A tryptophan sits in a loop of our target, with a second one three residues along, a helix bearing glutamates nearby and a strand alongside. The target is a DUF6894 domain-containing protein from Microvirga, possibly just one domain of it, and the binder is a nanobody. Every structure here is computed, as is every judgement that binding rises, falls or holds, and none is measured.

The target: MTTRYYFNLTNGDAFIQDENGIEASSIRAAVVSAMEAVEELRAQSPPNLGQWLGWRVEIVDALGQTVHIIPLDALSPH

The starting nanobody: DVQLVESGGGLVQPGGSLRLSCAASESIIRFSVMAWYRQGPGEQRELVAVIYRDGRRMYADSVKGRFTISRDNAKNMVYLLMSNLRPEDTAVYYCNRFLSEPWGQGTQVTVSS

In silico complex, binder last:
């Protein structure tokens, strides 16, 4: 059984909502998928603390609950 | 560095539609998270829409339901289809990789009442 998770982007001021989401069998699977996207974002840009400061991906389930948060800024672990 | 060129802007009446295009000099669009931004008169540049490599799309609340971002990987193009345009959508629109620099010239969209 799978459920839909959404990967919203925010820096506290801007809030950009994922229209599509992704079907995943668990929160862990959703996090893995989100981490792959985050790593792609990091790889396509040089590290830049100012531009990325405060940006994060919030993983939201179909009930609207935030179930995980992945920071995008360069000070974060991968 | 890859150059991105925006086009398709113009003058349109409220309620009208435009399709903006973003062309890249190389196949970077297929491998990137791409975004449209806009900057209105006297305002800061704001993120409008994002499209991931796998086709997921994200929108600012102010444009959700009216704008559609899309990608044509074969043509190395990103598009922004804008419908039901309002005067507050008047801005220079920019295409770039998500949170990346430098910025291109942009394309002007003017919605006049």
């Amino acid at each position: 059984m799978t459920t839909r998770y959404y990967f919203n982007l925010t820096n506290g001021d801007a809030f950009i909502q994922d229209e599509n989401g992704i079907e995943a069998s668990s929160i862990r699977a959703a996090v893995v998928s989100a981490m792959e996207a985050v790593e792609e974002l990091r790889a396509q840009s040089p590290p830049n603390l100012g531009q990325w400061l405060g940006w994060r991906v919030e993983i939201v389930d179909a009930l609207g609950q935030t179930v995980h948060i992945i920071p995008l800024d360069a000070l974060s672990p991968h | 560095d890859v150059q991105l060129v925006e086009s398709g802007g113009g003058l349109v009446q409220p309620g009208g539609s435009l399709r903006l295009s973003c062309a890249a000099s190389e196949s970077i669009i297929r491998f990137s998270v791409m975004a449209w931004y806009r900057q209105g008169p006297g305002e800061q540049r704001e993120l409008v829409a994002v499209i991931y490599r796998d086709g997921r799309r994200m929108y600012a609340d102010s444009v959700k339901g009216r704008f559609t971002i899309s990608r044509d990987n074969a043509k190395n193009m990103v598009y922004l289809l804008m419908s039901n345009l309002r005067p507050e959508d008047t801005a220079v629109y920019y295409c770039n990789r998500f949170l990346s620099e430098p910025w291109g010239q942009g394309t002007q969209v003017t919605v006049s009442s």

Numbering runs sequentially along each chain, without an antibody scheme. Substitutions are always in the binder, and each candidate is made from, and compared with, the best design so far.

Should R56G+F98G go into an affinity-maturation round? The starting design has no reliable pose, so neither CDR2's R56 nor CDR3's F98 has a known partner. No, the pair is predicted to undermine binding. The pose stays uncertain, though stripping two large side chains plausibly leaves less to bind with.

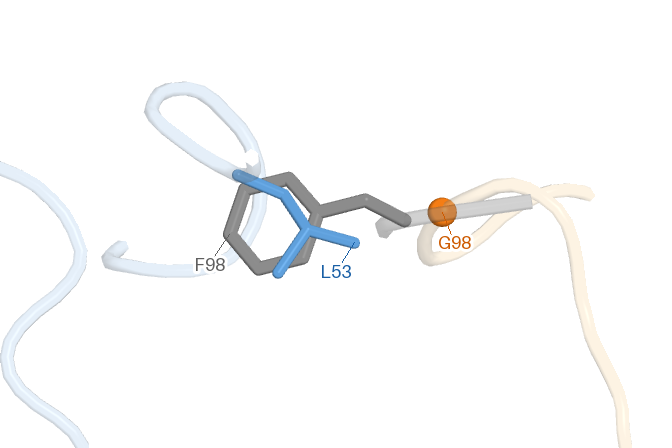
F98G near the target's L53, with the old binder laid onto the new pose, the old side chain gray, the new orange and target residues blue. Throughout, dashed lines are the polar contacts of just the one model drawn; the text follows the consensus of the predictions, so the two can differ.

Weaker or stronger: the binder with V33T+R53I? Again, no contacts can be assigned to V33 in CDR1 or R53 in CDR2. Weaker, the prediction says. This candidate finds no dependable pose either, so the cause is unknown.

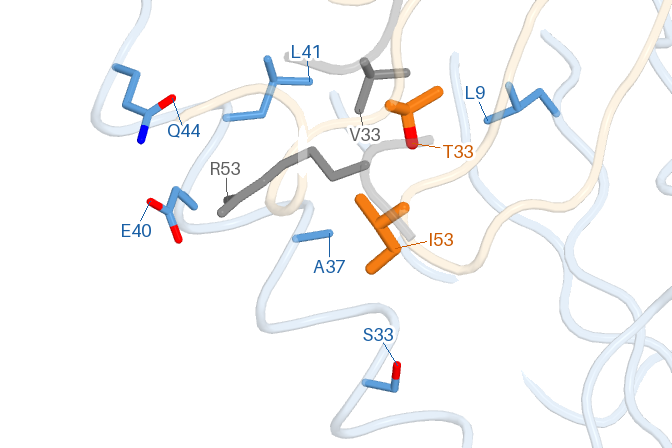
V33T+R53I with the target's A37, E40, L41 and Q44.

Is L99I+E101D favourable or unfavourable for binding? Both positions lie in CDR3, with no established partners. It is computed to be unfavourable. The substitutions are chemically mild, and without a settled pose we cannot explain the loss.

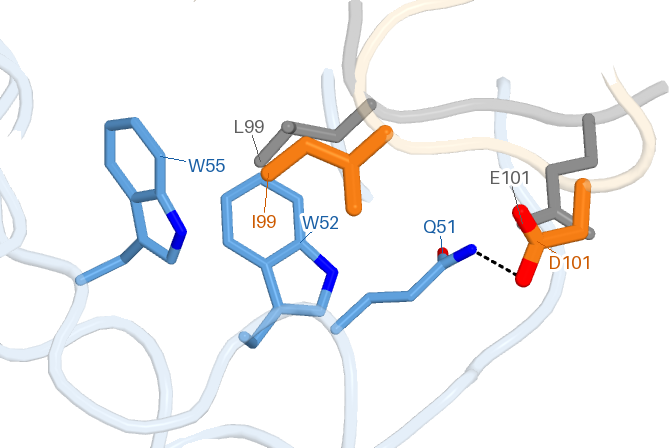
L99I+E101D with the target's Q51, W52 and W55.

Does M58A compromise recognition of the target? M58, in CDR2, likewise has no contacts we can trust. No, predicted recognition improves. A credible pose appears, with A58 resting against the target's strand residue I16. A short side chain may let CDR2 settle beside that strand. M58A is carried forward.

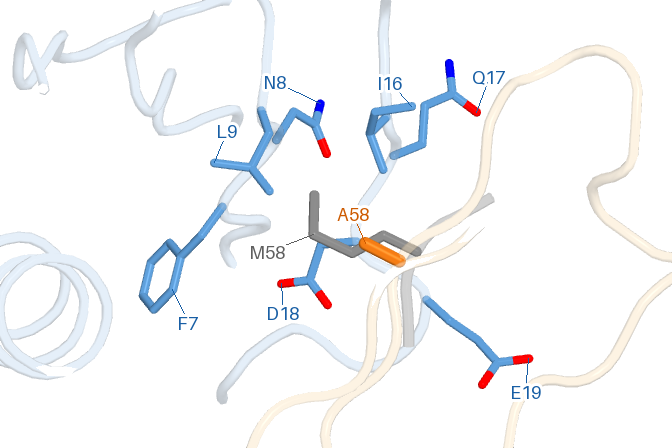
M58A with the target's L9, I16, Q17 and D18.

Does D54S+S100G disrupt association? D54 in CDR2 has no steady partner, while S100 in CDR3 hydrogen-bonds to the target's S45 and, through backbone, to Q51. No, modelled association is greatly promoted. S54 makes two hydrogen bonds to the target's E40, one through backbone, and G100 only grazes Q51. The binder's R56 gains packing on the target's D18, although L47 leaves the target's W55 and R53 loses its salt bridge to E40. Removing a negative charge near a glutamate is a plausible benefit, but neither substitution is tested alone. Both are kept.

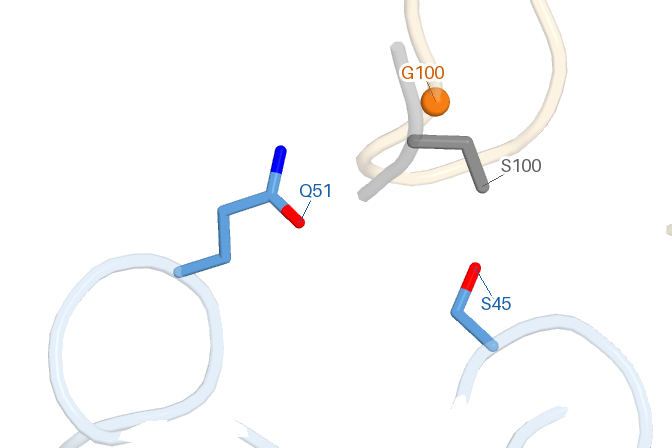
S100G with the target's S45 and Q51.

In which direction does Y59S push binding? Y59 in CDR2 pairs backbone to backbone with the target's Q17 and lies against E19. Nowhere much: predicted binding stays put. S59 keeps the backbone bond and hydrogen-bonds to E19, perhaps offsetting the missing ring, while the binder's R56 stops packing on the target's D18. The design retains Y59.

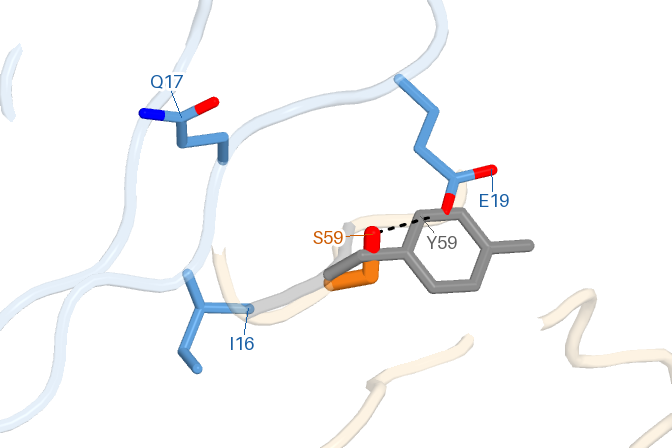
Y59S with the target's I16, Q17 and E19.

Should Y59H go into the maturation round? The same tyrosine is at stake, with its hold on the target's Q17 and E19. No, it is expected to weaken binding. H59 preserves the backbone bond but does not engage E19. Tyrosine packs there and serine bonds there, so some contact with E19 seems to matter.

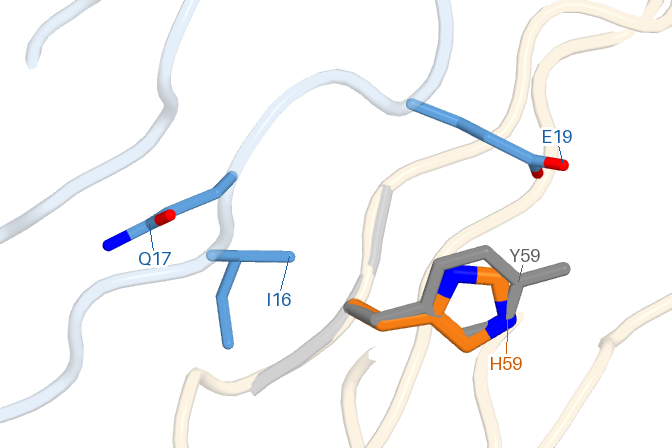
Y59H with the target's I16, Q17 and E19.

Is the binder weaker or stronger with F98Y? F98 nestles among the target's L9, L41, W52 and W55, with a backbone hydrogen bond to Q44. Much weaker, by prediction, and the pose becomes unreliable. Tyrosine adds only a hydroxyl, but this hydrophobic pocket probably offers it neither room nor a partner.

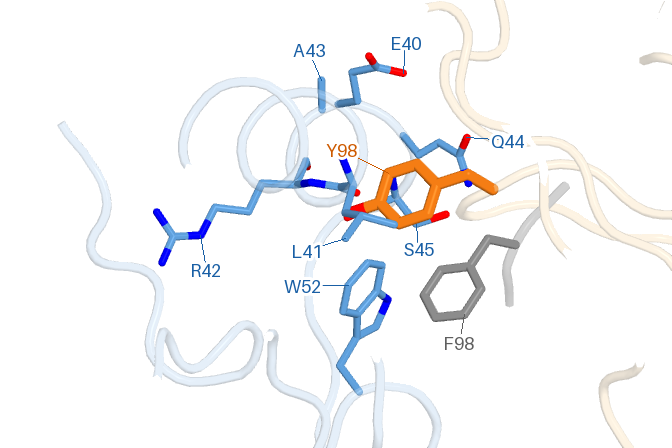
F98Y laid onto the earlier design's pose, with the target's L41, Q44 and W52.

Is R53I+G100D favourable or unfavourable? R53 packs against the target's E40 and bonds to it through backbone, while G100 brushes Q51. Favourable, according to the model. I53 keeps both contacts, and D100 still hardly reaches Q51. The binder's R97 now leans on the target's Q44 and L99 gains a backbone bond to the target's W52, though S54 keeps only its backbone bond to E40. CDR3 may be better seated, but the credit cannot be divided. Both substitutions go forward, including R53I, which earlier belonged to a losing pair in a different background.

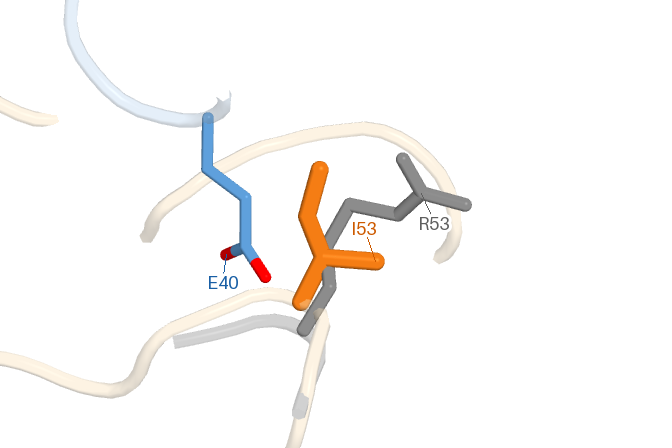
R53I with the target's E40.

Does R97Y compromise recognition? R97 in CDR3 rests against the target's Q44. Yes, predicted recognition is badly compromised, and no trustworthy pose remains. A rigid ring may not fit where a flexible arginine does, or the positive charge may be missed.

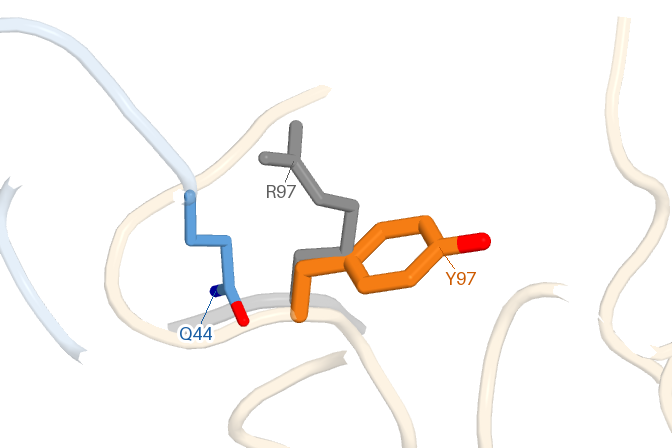
R97Y with the target's Q44.

Does S32L+S54V disrupt association? S32 in CDR1 just skims the target's Q44, and S54 has its backbone bond to E40. Yes, computed association is severely disrupted. With no dependable pose, we can only suspect that larger, greasy side chains suit this polar stretch of helix poorly.

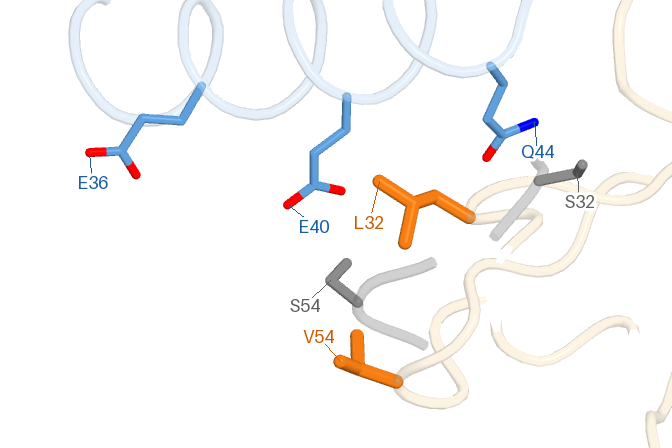
S32L+S54V with the target's E36, E40 and Q44.

Which way does Y52Q+A58M push binding? The binder's Y52, in CDR2, covers the target's A37, E40 and L41, and A58 touches I16. Sharply downward, in the prediction. Q52 still packs on A37 and L41 and hydrogen-bonds to E40 and the backbone of A37, while M58 spreads over L9, I16, Q17 and D18. But the binder's V50, R56 and L99 lose contacts with the target's L9, G21 and Q51, respectively. Methionine may wedge the surfaces apart, in keeping with the earlier gain from M58A, and the lost ring may cost something too.

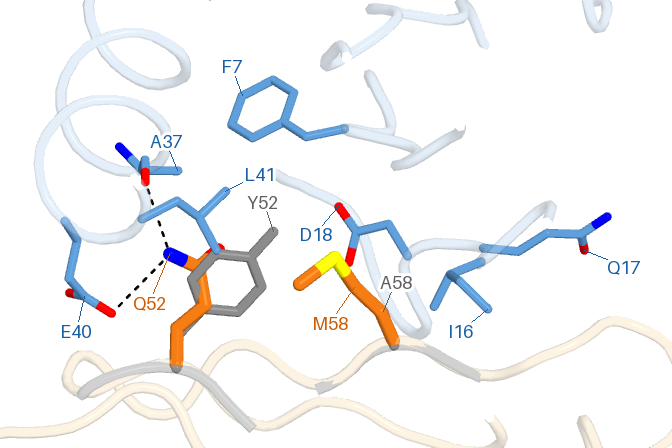
Y52Q+A58M with the target's I16, Q17, D18, A37, E40 and L41.

Should V33T+A58N go forward for maturation? V33 packs on the target's E40 and L41, with a backbone bond to Q44, and A58 sits against I16. No, modelled binding falls steeply. T33 trades packing on E40 for a hydrogen bond. N58 bonds to the backbones of the target's F7 and I16 and packs as widely as methionine did. Meanwhile the binder's S54, R56 and R57 lose contacts with the target's E40, D18 and E19. A larger residue at 58 may again displace CDR2, though T33 could share the blame.

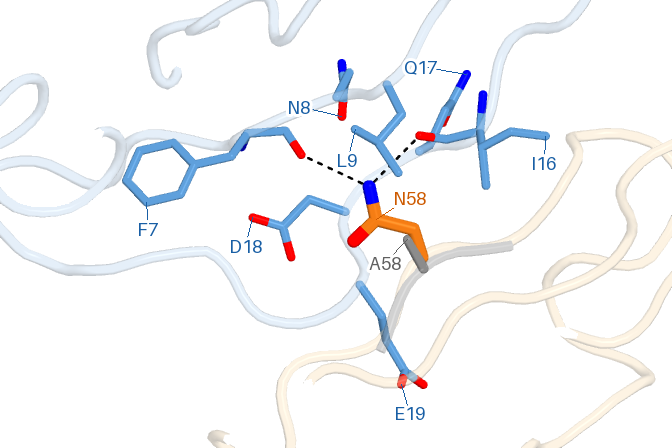
A58N with the target's F7, L9, I16, Q17 and D18.

Weaker or stronger with V33T+D100A? V33 meets the target's E40, L41 and Q44, whereas D100 scarcely touches Q51. Far weaker, as computed. T33 again bonds to E40, and A100 stays peripheral. The binder's L47 regains the target's W55, but S54 loses E40, R56 stops packing on D18 and R97 leaves Q44. All three candidates with V33T have fared worse, hinting that a polar group beside the target's L41 is unwelcome, though it never appears alone.

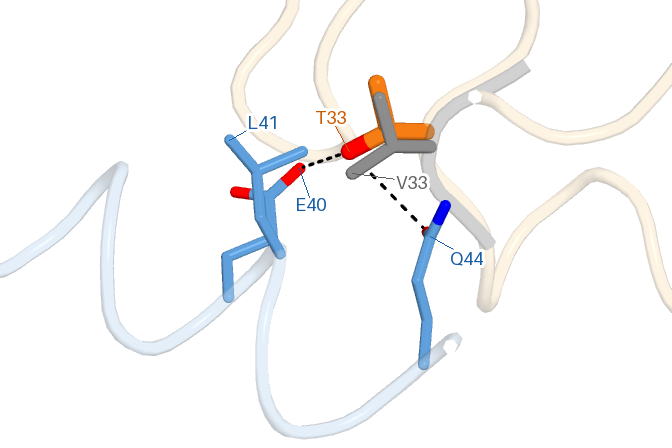
V33T with the target's E40, L41 and Q44.

Is R57L+L99M favourable or unfavourable? R57 in CDR2 packs on the target's E19 and pairs with its backbone. L99 lies against the target's Q51, W52 and W55, with a backbone bond to W52. The prediction is unfavourable. L57 keeps those contacts and adds a backbone bond to the target's N20, while M99 keeps the packing but loses its bond. The binder's V50 also leaves the target's L9, despite small gains elsewhere. These losses, or removing a positive charge beside E19, could account for the decline.

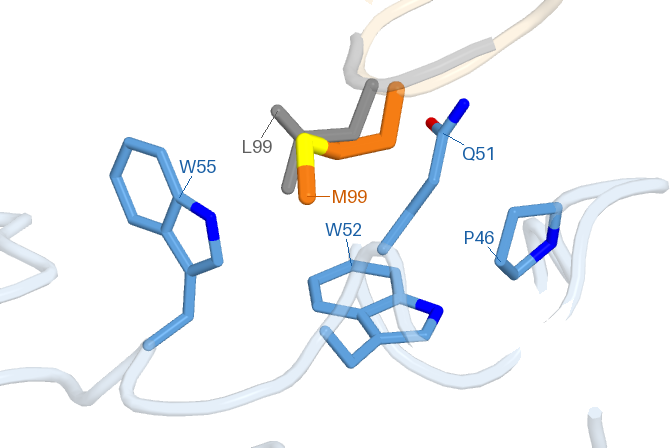
L99M with the target's P46, Q51, W52 and W55.

Does S54Y+R56Y compromise recognition? S54 bonds through backbone to the target's E40. R56 packs on the target's F7 and D18, forms a salt bridge with D18 and bonds to the backbone of G21. Yes, a large loss is predicted, and the pose is no longer credible. Tyrosine cannot replace that salt bridge, and a ring at 54 may crowd the helix.

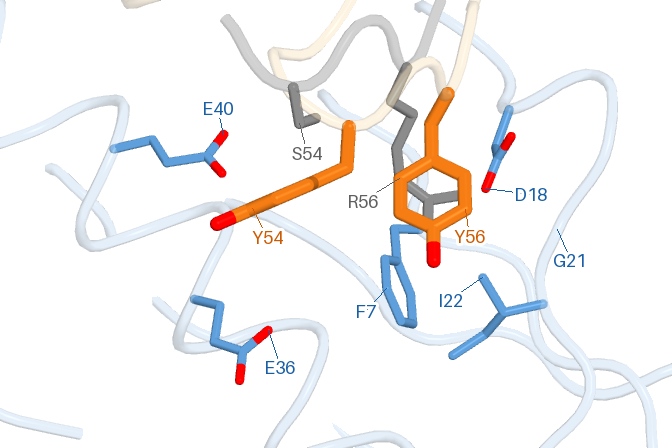
S54Y+R56Y with the target's F7, D18, G21, E36 and E40.

Does I53Y+R97L disrupt association? I53 packs on and bonds to the target's E40, and R97 leans on Q44. Yes, association is expected to suffer greatly. No reliable pose survives to show why, but this second failed replacement of R97 suggests that arginine is useful there.

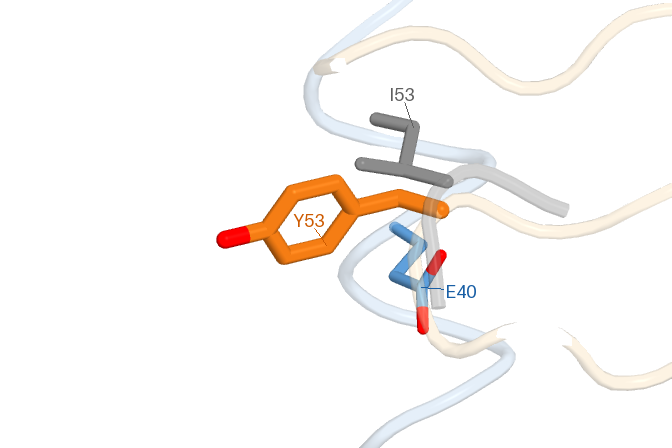
I53Y with the target's E40.

In which direction does Y52W+D100G push binding? The binder's Y52 lies across the target's A37, E40 and L41, with D100 at the fringe near Q51. Far downward, the model says. The new tryptophan touches the target's L9 and A37 but misses E40 and L41, and G100 remains marginal. The binder's F98 loses its bond to the target's Q44, and L99 loses Q51 and its bond to the target's W52. The bigger ring may fit badly, or glycine may loosen CDR3.

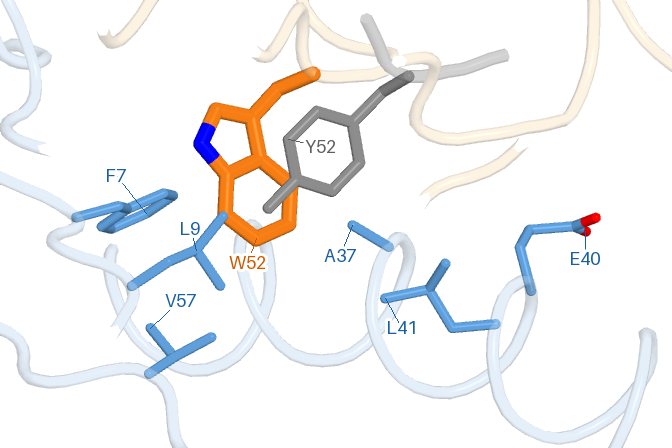
Y52W+D100G with the target's L9, A37, E40 and L41.

Should S32Y+V33Q enter the maturation round? S32 only grazes the target's Q44, while V33 sits against E40 and L41 and bonds to Q44 through backbone. No, predicted binding drops heavily, and the pose is uncertain. Both replacements are larger, so CDR1 may have little room beside the helix.

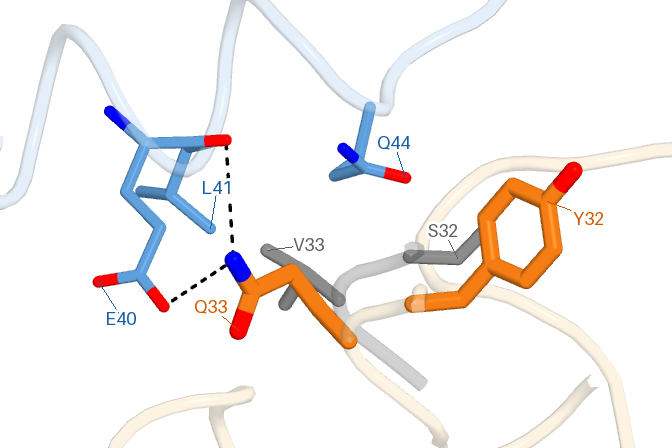
S32Y+V33Q with the target's E40, L41 and Q44.

The best design overall carries R53I+D54S+M58A+S100D. It has a confidently modelled interface and is predicted to bind far better than the start.

Its sequence: DVQLVESGGGLVQPGGSLRLSCAASESIIRFSVMAWYRQGPGEQRELVAVIYISGRRAYADSVKGRFTISRDNAKNMVYLLMSNLRPEDTAVYYCNRFLDEPWGQGTQVTVSS

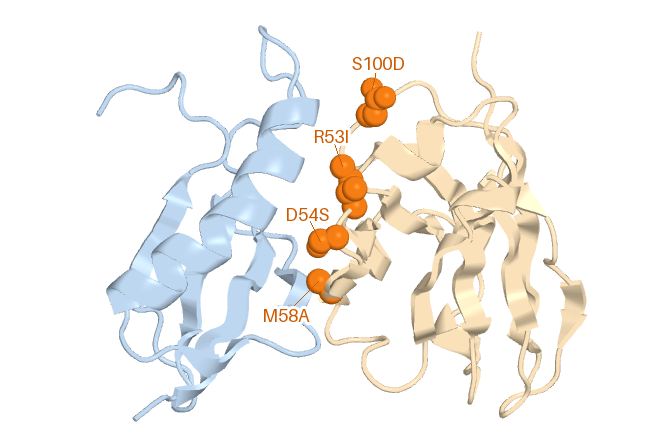
The final complex, target pale blue and binder pale orange, with side chains that differ from the start as orange spheres.

So what does this target want? The predictions favor phenylalanine at binder position 98, in the pocket of the target's L9, L41, W52 and W55, with leucine at 99 against the tryptophans and arginine at 97 against Q44. Along the target's helix, they favor the binder's V33 and Y52 over L41, with I53 and a small, uncharged S54 beside E40. Along the target's strand and adjoining loop, they favor arginine at binder position 56 for D18, backbone pairing from 57 and 59, alanine at 58, and a side chain at 59 that engages E19, as tyrosine or serine does.

They argue against a hydroxyl on the ring at 98, a ring at 97 and histidine at 59. More tentatively, because the evidence comes largely from paired substitutions, they discourage bulk at 32, 54 and 58, polar residues at 33, and replacing the binder's Y52, R56 or D100. Extra contacts at one position count for little in these predictions when neighbouring residues lose theirs.